What a loop phenylalanine asks of a small protein partner

In a loop on the target's surface, a phenylalanine and the isoleucine just before it offer a greasy patch for a partner to cover. The target is NTP pyrophosphohydrolase from Streptococcus, perhaps one domain of it, and the partner is a three-helix minibinder of 71 residues. Everything here, structures and rankings alike, is a computed estimate, and only experiments could confirm any effect on binding.

Target sequence: MTELWDAYDENRQLIPGKTIVRETFSTADDFHLVVEVLLLHEDNAVLFMHRSSEKEIFPGYYEATAGGSVLQGEDSETAVRRELKEETGLEAGRLQLLFQYSDPQYHSHFDHYLARTGADKDQVRYQKGETDGHIWVAPEDLADFLEKEDVLPANVTELKILFDLK

Starting binder sequence: MDEEIKELIKEFLKAHKKAEKKFFSGDFDDPEEKKKFFFFLGMMLWFAKGPFPGDEEILKDVIEFFKEFAK

Predicted structure:
Amino acid sequence: MTELWDAYDENRQLIPGKTIVRETFSTADDFHLVVEVLLLHEDNAVLFMHRSSEKEIFPGYYEATAGGSVLQGEDSETAVRRELKEETGLEAGRLQLLFQYSDPQYHSHFDHYLARTGADKDQVRYQKGETDGHIWVAPEDLADFLEKEDVLPANVTELKILFDLK
Amino acid sequence: MDEEIKELIKEFLKAHKKAEKKFFSGDFDDPEEKKKFFFFLGMMLWFAKGPFPGDEEILKDVIEFFKEFAK
Repeated sequence: MTELWDAYDENRQLIPGKTIVRETFSTADDFHLVVEVLLLHEDNAVLFMHRSSEKEIFPGYYEATAGGSVLQGEDSETAVRRELKEETGLEAGRLQLLFQYSDPQYHSHFDHYLARTGADKDQVRYQKGETDGHIWVAPEDLADFLEKEDVLPANVTELKILFDLK
Repeated sequence: MDEEIKELIKEFLKAHKKAEKKFFSGDFDDPEEKKKFFFFLGMMLWFAKGPFPGDEEILKDVIEFFKEFAK
């Protein structure tokens, strides 16, 4: 399986005509771009996908973000919409770039988004072997959910910040 | 998942809780401290999207940062 990424320099600028093959990522000198997206419904409920027990990492945990590598010829927002659709079956409405960061050791740039959707909450779809359930959690229930359920640690901290939970 | 990764994940969970407690209890007006903390939050999200080449090394780096942050 060959997946191609456009190459970026250390300043997040596209290097015209240069690509990275996914399999050579760990030895590449140039950066690639990764997108991450947290999904809220228009009513501020947070979507949590339930990770399959077959996942190698954090099996059976809830996760609130979708994401993946930006493909060759794709921009950041296009990648967010593609990854969200692939992972949850939902179309994003408005996107907001919340923050960016970079890992110079692993040559990765990250764009982290918040998305909102007006899609019917029952339209969520699962990827076989990846996810097997979901729950929409309203803001008033979020603190209790984060305390009582197994949620990816990064999502716990991020949501506490976003919703000013303490 | 092999036993070594399972043990690192347990260590990661403990380190994250301590660092998170420090983050919310501290005064973090310094933009560089916040930038570093958000950087390692993002690394945790990327790790969960794995497996990727170097995942074990990434997890060790995140654990080390959170342990130091919590001191």

The phenylalanine is the target's F58, beside I57. In the starting model the binder covers this pair with I9 and F12 from helix 1 and F47 from helix 2. Further along helix 1, binder E20 pairs its negative charge with the target's K160. Helix 2 crosses the target's strands, where V34, Y101, D103 and F110 lie, and helix 3 reaches the target's Y106 through binder I58. Each variant below changes the parent sequence, meaning the best-ranked binder so far.

Q: What happens when the binder takes M1A at its first residue, E20K in helix 1 and I58V in helix 3?

A: The variant ranks far lower, and the parent sequence stays. In the parent, M1 lies against the target's E56, E20 forms a salt bridge and a hydrogen bond with K160 and T157, and I58 covers Y106. The model finds no dependable placement for the variant, so its new contacts can't be read. E20K would set two positive charges face to face, a likely contributor, though the three mutations can't be separated.

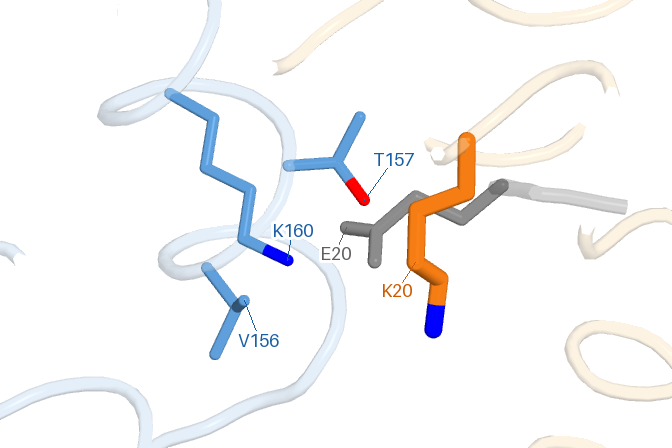
Close-up of E20K laid onto the earlier design's pose, old side chain gray, new one orange, and the target's V156, T157 and K160 blue. Dashes in these pictures mark polar contacts in a single prediction; the description keeps to bonds found in a majority of the models.

Q: What does I58P alone do, in helix 3?

A: It ranks far lower, so the parent sequence is kept. P58 still rests against the target's Y106, as I58 did. Elsewhere, binder L13 gains F58 and F39 gains Y101, while K49 loses G67 and P51 loses E56. These modest trades don't account for so large a drop; proline's poor fit inside a helix may.

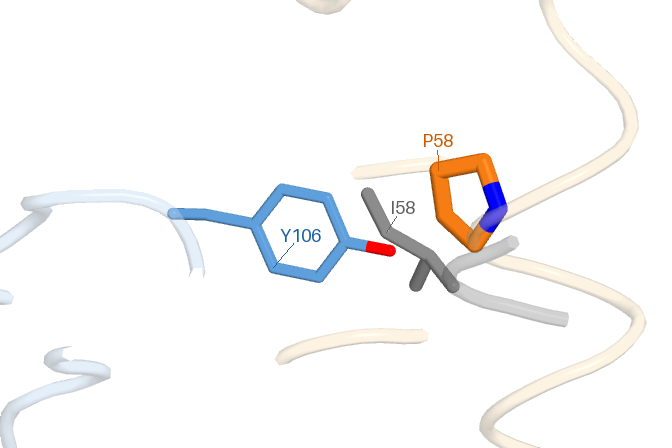
Close-up of I58P with the target's Y106.

Q: How does the binder fare with G42Q and W46N in helix 2 and P51Y in the loop after it?

A: The modelled interface deteriorates badly, and the parent sequence stands. Before the change, G42's backbone hydrogen-bonds to the target's Y101, W46 covers V34 and F110, and P51 touches E56. Afterwards no trustworthy pose emerges. Losing the broad aromatic W46 could matter, but nothing here isolates it from the other two mutations.

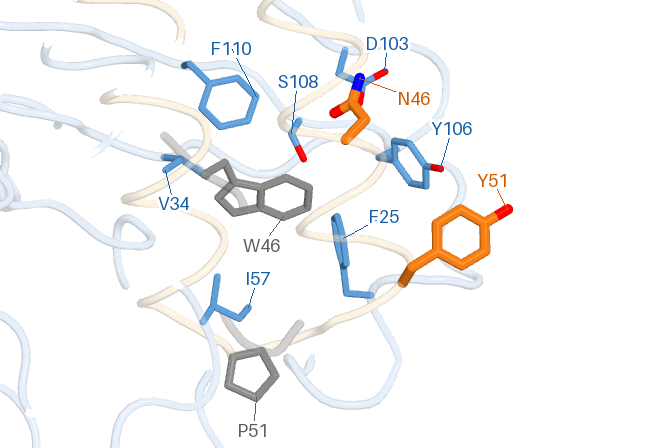
Close-up of P51Y and W46N laid onto the earlier design's pose, with the target's F25, V34, I57, D103, Y106, S108 and F110.

Q: And with I9L and E20L in helix 1, plus M43V in helix 2?

A: This variant also ranks far lower and is set aside. The parent's I9 sits on the target's I57 and F58, E20 bonds with T157 and K160, and M43 lies over D103 and Y106. The model can't place the variant reliably. Leucine has no charge to offer K160, which probably hurts, but the blame can't be divided among the three.

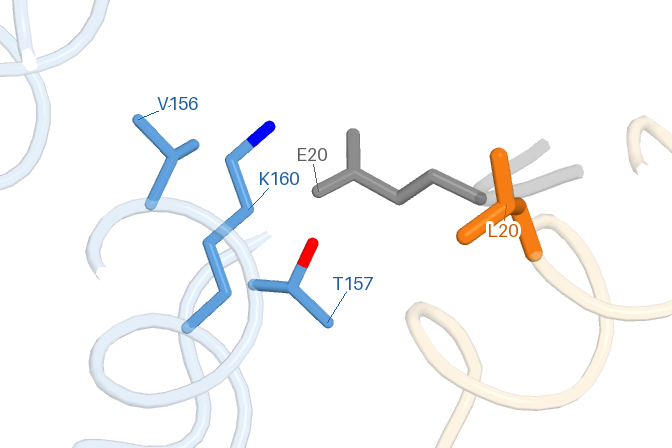
Close-up of E20L with the target's V156, T157 and K160.

Q: What if I9M is made alone, in helix 1?

A: The variant ranks lower; the parent sequence carries on. I9 touches both I57 and F58 of the target, whereas M9 keeps only F58. A new contact between binder P53 and the target's S26 doesn't make up for it. Methionine's longer, more flexible chain seems to cover this pair less well than compact isoleucine.

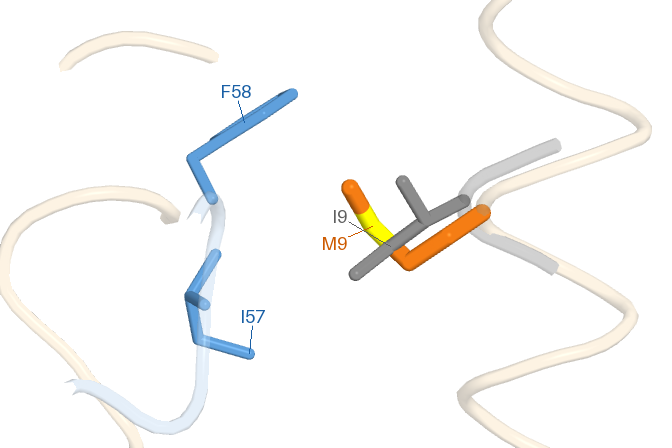
Close-up of I9M with the target's I57 and F58.

Q: What does M43P do by itself, in helix 2?

A: It ranks lower, and the parent sequence remains. At position 43 the contacts look no poorer: M43 covers the target's D103 and Y106, while P43 touches Y101, D103 and F110. The losses are next door, where binder F39 leaves D103 and L41 leaves T157. Proline suits the middle of a helix poorly, which may explain why its neighbours suffer.

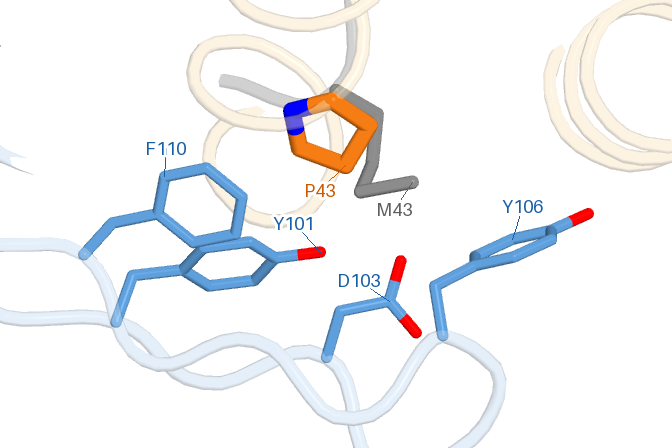
Close-up of M43P with the target's Y101, D103, Y106 and F110.

Q: What follows from F39I and L41Y in helix 2 with D61G in helix 3?

A: The variant ranks far lower, so nothing is carried forward. Y41 keeps the target's A154 and T157, adds E158, and hydrogen-bonds to E158 and to the backbone of A154. Meanwhile I39 has only slight contact with Y101, S102 and D103, where F39 lay firmly on D103. G61 loses a faint touch on Q105, and binder E20 no longer rests against T157. Added hydrogen bonds evidently don't guarantee a better ranking; which mutation does the damage is unclear.

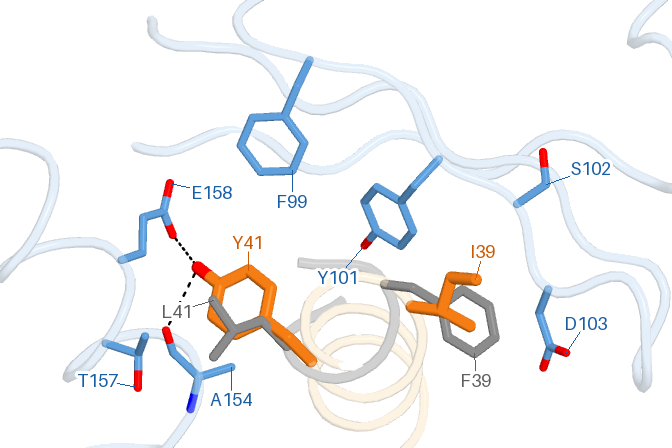
Close-up of L41Y and F39I with the target's F99, Y101, S102, D103, A154, T157 and E158.

Q: Can G50Y, in the loop after helix 2, use the space around it?

A: It ranks lower, and the parent sequence is retained. G50 has only a light touch on the target's K55 and I57; Y50 reaches R22 and G68 instead. At the same time, neighbouring binder P51 gives up E56. A likely reading is that the bulky ring disturbs this tight loop more than its new contacts repay.

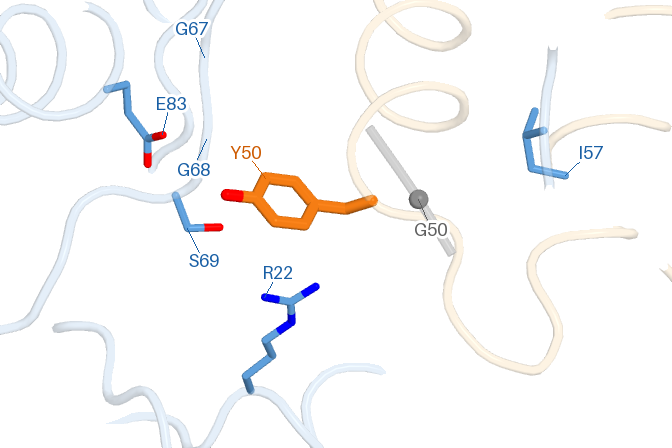
Close-up of G50Y with the target's R22, I57, G67, G68, S69 and E83.

Q: What comes of I9F in helix 1, F38R in helix 2 and P51N in the loop?

A: The modelled interface deteriorates sharply, and the parent sequence holds its place. There, I9 covers the target's I57 and F58, F38 lies on I161, and P51 meets E56. No convincing pose appears for the variant. Putting a charged arginine where a phenylalanine met I161 is a plausible weakness, unproven because the mutations came together.

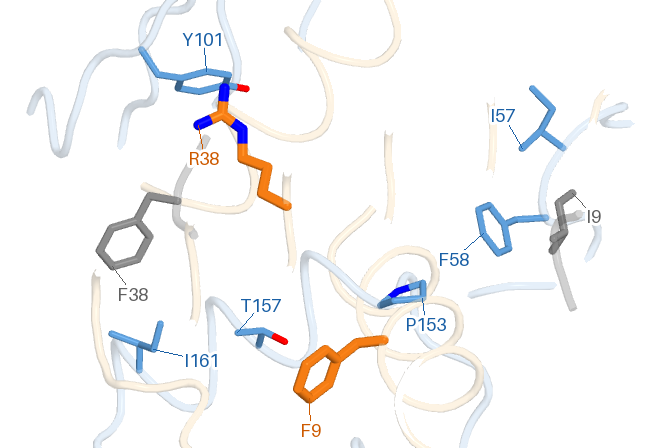
Close-up of F38R and I9F laid onto the earlier design's pose, with the target's I57, F58, Y101, P153, T157 and I161.

Q: How do L41I and F47L in helix 2 combine with P53E in the loop?

A: The variant ranks lower and isn't adopted. I41 keeps the target's A154 and T157, and E53 gains salt bridges with R51 and K55 as well as contact with I57. But L47 loses F58 and merely brushes I57. Binder K49 swaps G67 for a salt bridge with E63, and P51 loses E56. Perhaps the new charge pairs don't repay the lost nonpolar cover.

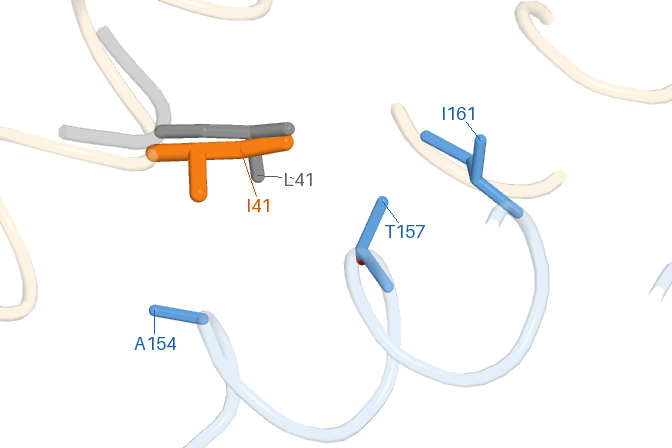
Close-up of L41I with the target's A154, T157 and I161.

Q: What do H16S and F24V in helix 1 do alongside F38Q in helix 2?

A: They rank lower together, and the parent sequence stays. H16 hydrogen-bonds to the target's T157 and to the backbone of P153; S16 has only a faint touch on P153. V24 keeps K160 but loses I161, and Q38 trades I161 for slight contact with F99 and Y101. Binder E20 also loses its hydrogen bond to T157. L13 gains F58 and Y61, and F23 gains T157, without closing the gap. All three side chains shrink, a probable shared cause.

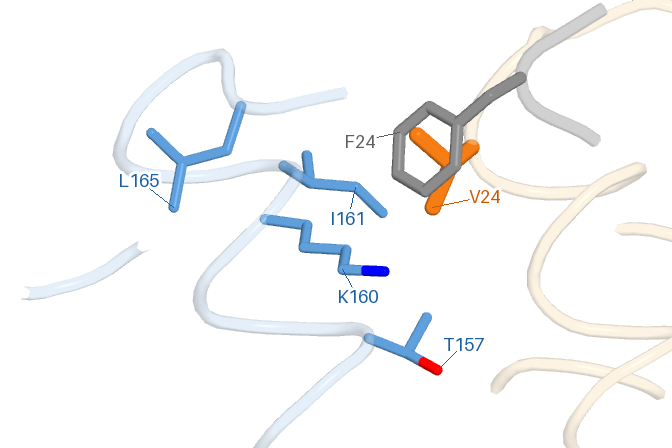
Close-up of F24V with the target's T157, K160, I161 and L165.

Q: What does I58M do on its own, in helix 3?

A: This variant ranks higher and becomes the parent sequence. M58 still lies against the target's Y106, and its backbone now hydrogen-bonds to that residue too. The longer, flexible side chain may let helix 3 settle closer to Y106, though the contacts alone can't prove it.

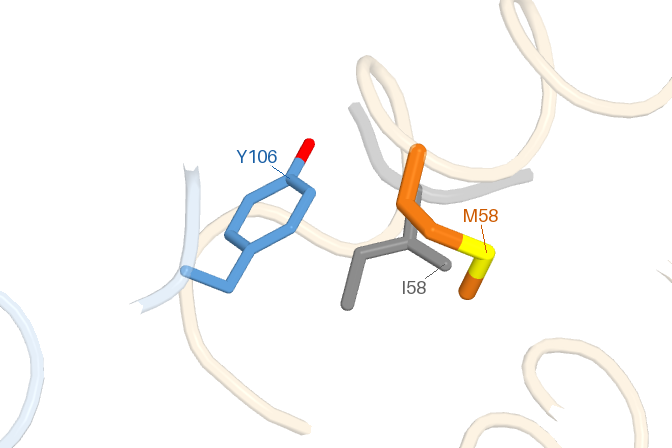
Close-up of I58M with the target's Y106.

Q: Starting from M58, what do F37M and M43W in helix 2 and E57R in helix 3 bring?

A: The variant ranks far lower, and the parent sequence with M58 is kept. The whole pose shifts. M37 loses the target's T157, W43 exchanges D103 and F110 for Y106, and R57 grazes Y106 much as E57 did. Binder M1, M44 and A48 lose E56, F58 and a backbone hydrogen bond to R51, respectively. F58 gains L13, F99 gains F38, and K49 pairs with E63. Tryptophan's bulk may help force the shift, but the mutations can't be told apart.

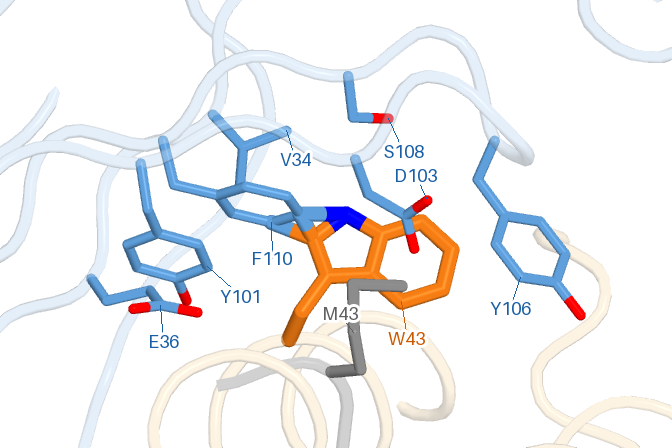
Close-up of M43W with the target's V34, E36, Y101, D103, Y106, S108 and F110.

Q: What happens with W46N in helix 2 and P51R and F52Y in the loop that follows?

A: The modelled interface improves, and all three mutations are carried forward. N46 keeps the target's F110 but gives up H32 and V34. R51 now covers V34 and forms a salt bridge with E36, while Y52, previously idle, hydrogen-bonds to D103 and touches Y106 and F110. Binder L13 and A48 gain F58, and L41 gains P153. H16, F37 and M43 each lose a contact. Opposite charges at R51 and E36 are a likely help; no single mutation can claim the result.

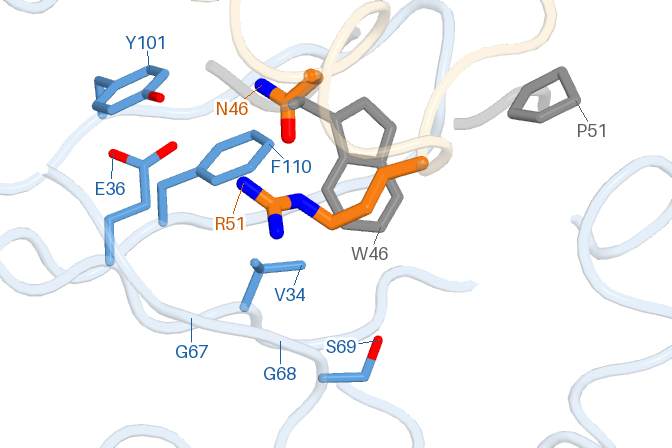
Close-up of W46N and P51R with the target's V34, E36, G67, G68, S69, Y101 and F110.

Q: Does F47Y, alone in helix 2, change anything?

A: The ranking is essentially unchanged, so the parent sequence remains. Y47 rests on the target's I57 just as F47 did, and binder I9 gains contact with I57 as well. The added hydroxyl finds no recorded hydrogen bond, which fits the flat result.

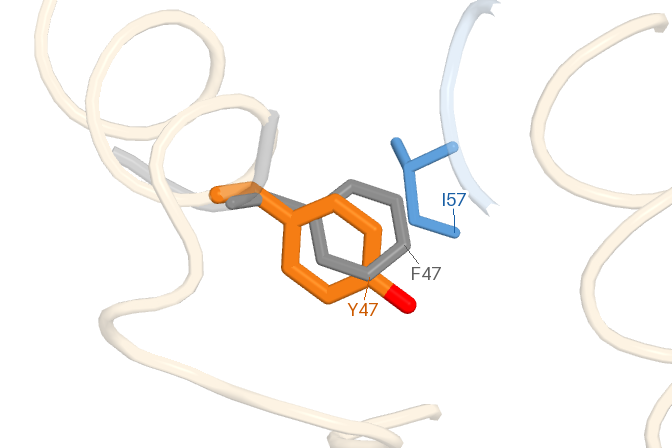
Close-up of F47Y with the target's I57.

Q: What do G42L and F47V in helix 2 do together with G54I in the loop before helix 3?

A: The variant ranks higher and becomes the parent sequence. L42 settles on the target's F99 and Y101, which G42 scarcely met. V47 keeps I57, and I54 joins it there from a position that had no steady contact. I9 gains I57, F23 gains T157, and F38 trades I161 for F99. E20 loses a hydrogen bond to T157, and K49 its salt bridge with E87. Extra nonpolar cover is the likely benefit, shared among the mutations.

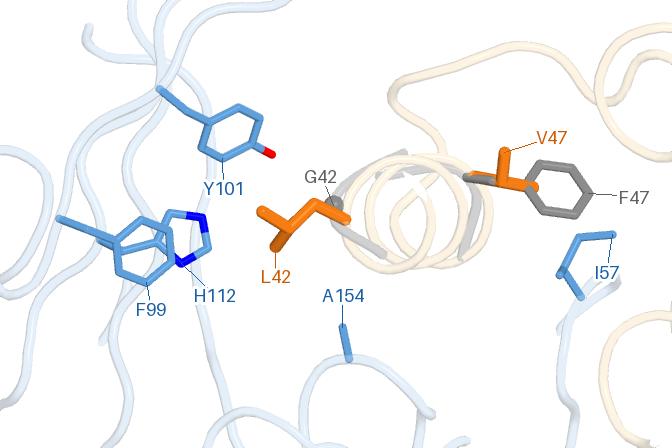
Close-up of G42L and F47V with the target's I57, F99, Y101, H112 and A154.

Q: What about F12Q and F24H in helix 1 with N46M in helix 2?

A: It ranks lower, leaving the parent sequence in place. Q12 keeps the target's F58 and P153, but H24 loses T157, K160 and I161 entirely. M46 gives up a hydrogen bond to Y101 and its hold on F110 for E36 and G67. The pose shifts, bringing binder D2 near the target's E56, two like charges. Losing the aromatic F24 is one plausible cause among several.

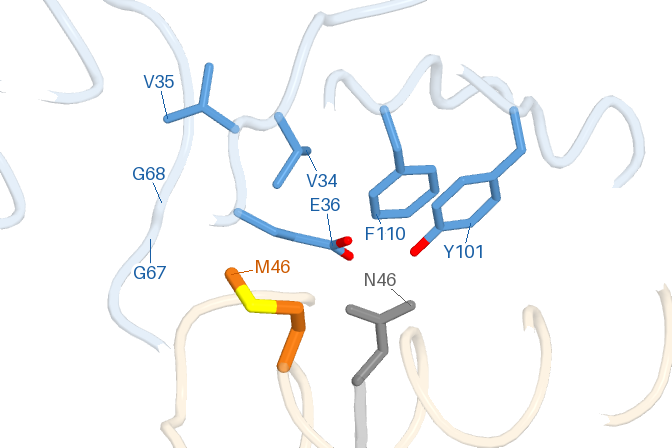
Close-up of N46M with the target's V34, V35, E36, G67, G68, Y101 and F110.

Q: And F23I in helix 1, F40Y in helix 2 and R51H in the loop?

A: The variant ranks about level, and the parent sequence is kept. H51 loses the salt bridge with the target's E36 but hydrogen-bonds to H32 and S108 and covers V34 and F110. I23 drops T157 and I161; position 40 has no steady contact either way. Losses by M1, F38 and F39 are offset by gains for L13 and H16. New polar bonds at H51 may balance the lost charge pair.

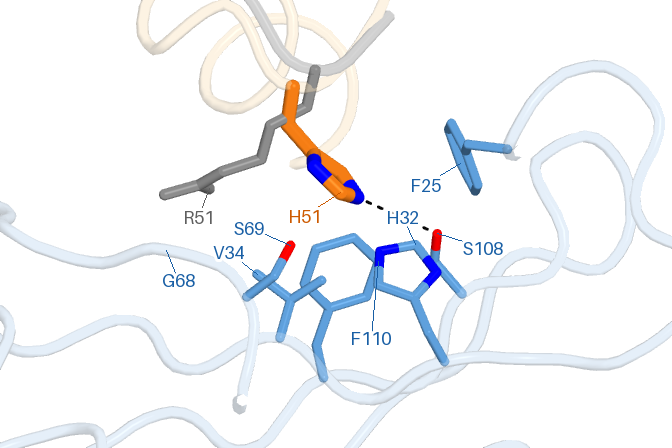
Close-up of R51H with the target's F25, H32, V34, G68, S69, S108 and F110.

Q: Finally, what do L13M and E20D in helix 1 do with M43Q in helix 2?

A: The ranking hardly moves, so the parent sequence stands. M13 holds the target's F58 and adds P153. D20 keeps the salt bridge with K160 but no longer packs along it, and Q43 gains a hydrogen bond to D103. Keeping the negative charge at position 20 probably helps the variant hold level.

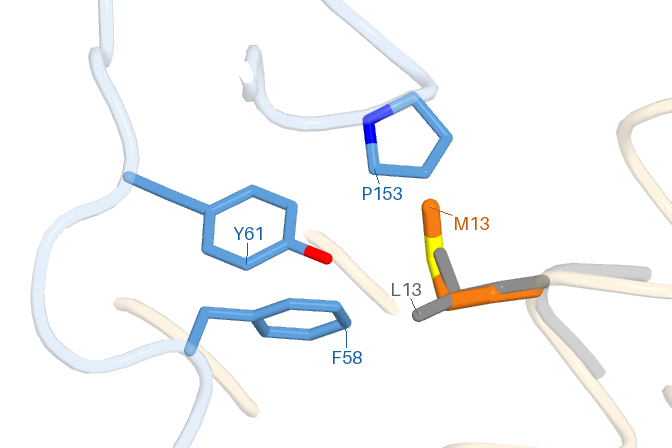
Close-up of L13M with the target's F58, Y61 and P153.

The best-ranked binder is therefore the one carrying G42L, W46N, F47V, P51R, F52Y, G54I and I58M. It ranks far higher than the starting sequence, and its modelled interface is confident.

Final binder sequence: MDEEIKELIKEFLKAHKKAEKKFFSGDFDDPEEKKKFFFFLLMMLNVAKGRYPIDEEMLKDVIEFFKEFAK

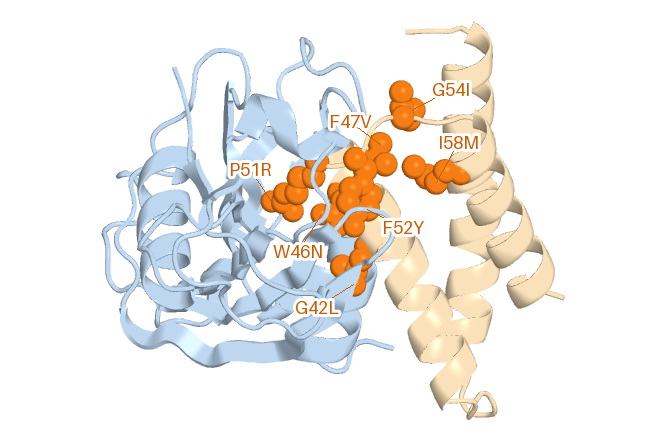
The whole final complex, target pale blue and binder pale orange, with the side chains that differ from the start as orange spheres.

What does this target want from a binder? For its I57 and F58, the predictions favor compact nonpolar cover: isoleucine at binder position 9, where methionine alone ranks lower, with F12, V47 and I54 around it. Position 47 tolerates tyrosine. For K160, they favor a negative charge at position 20; glutamate and aspartate both keep the salt bridge, while variants with lysine or leucine there fall far behind, always in company. For I161 and T157, phenylalanines at 23 and 24 supply contact, though a variant with isoleucine at 23 holds level.

Across the strands, leucine at 42 covers F99 and Y101, asparagine at 46 meets Y101 and F110, and tyrosine at 52 bonds with D103. Position 51 appears to suit a side chain that can bond here, arginine to E36 or histidine to H32 and S108. These gains came in groups, and asparagine at 46 also appears in a variant that fails badly, so each depends on its partners. At 58, methionine against Y106 is favored on its own evidence.

The predictions advise against proline within helices 2 and 3, at positions 43 and 58, and against a bulky tyrosine at 50. They also give reason for caution about a positive charge facing K160, and about counting new contacts as gains without checking what neighbouring residues lose.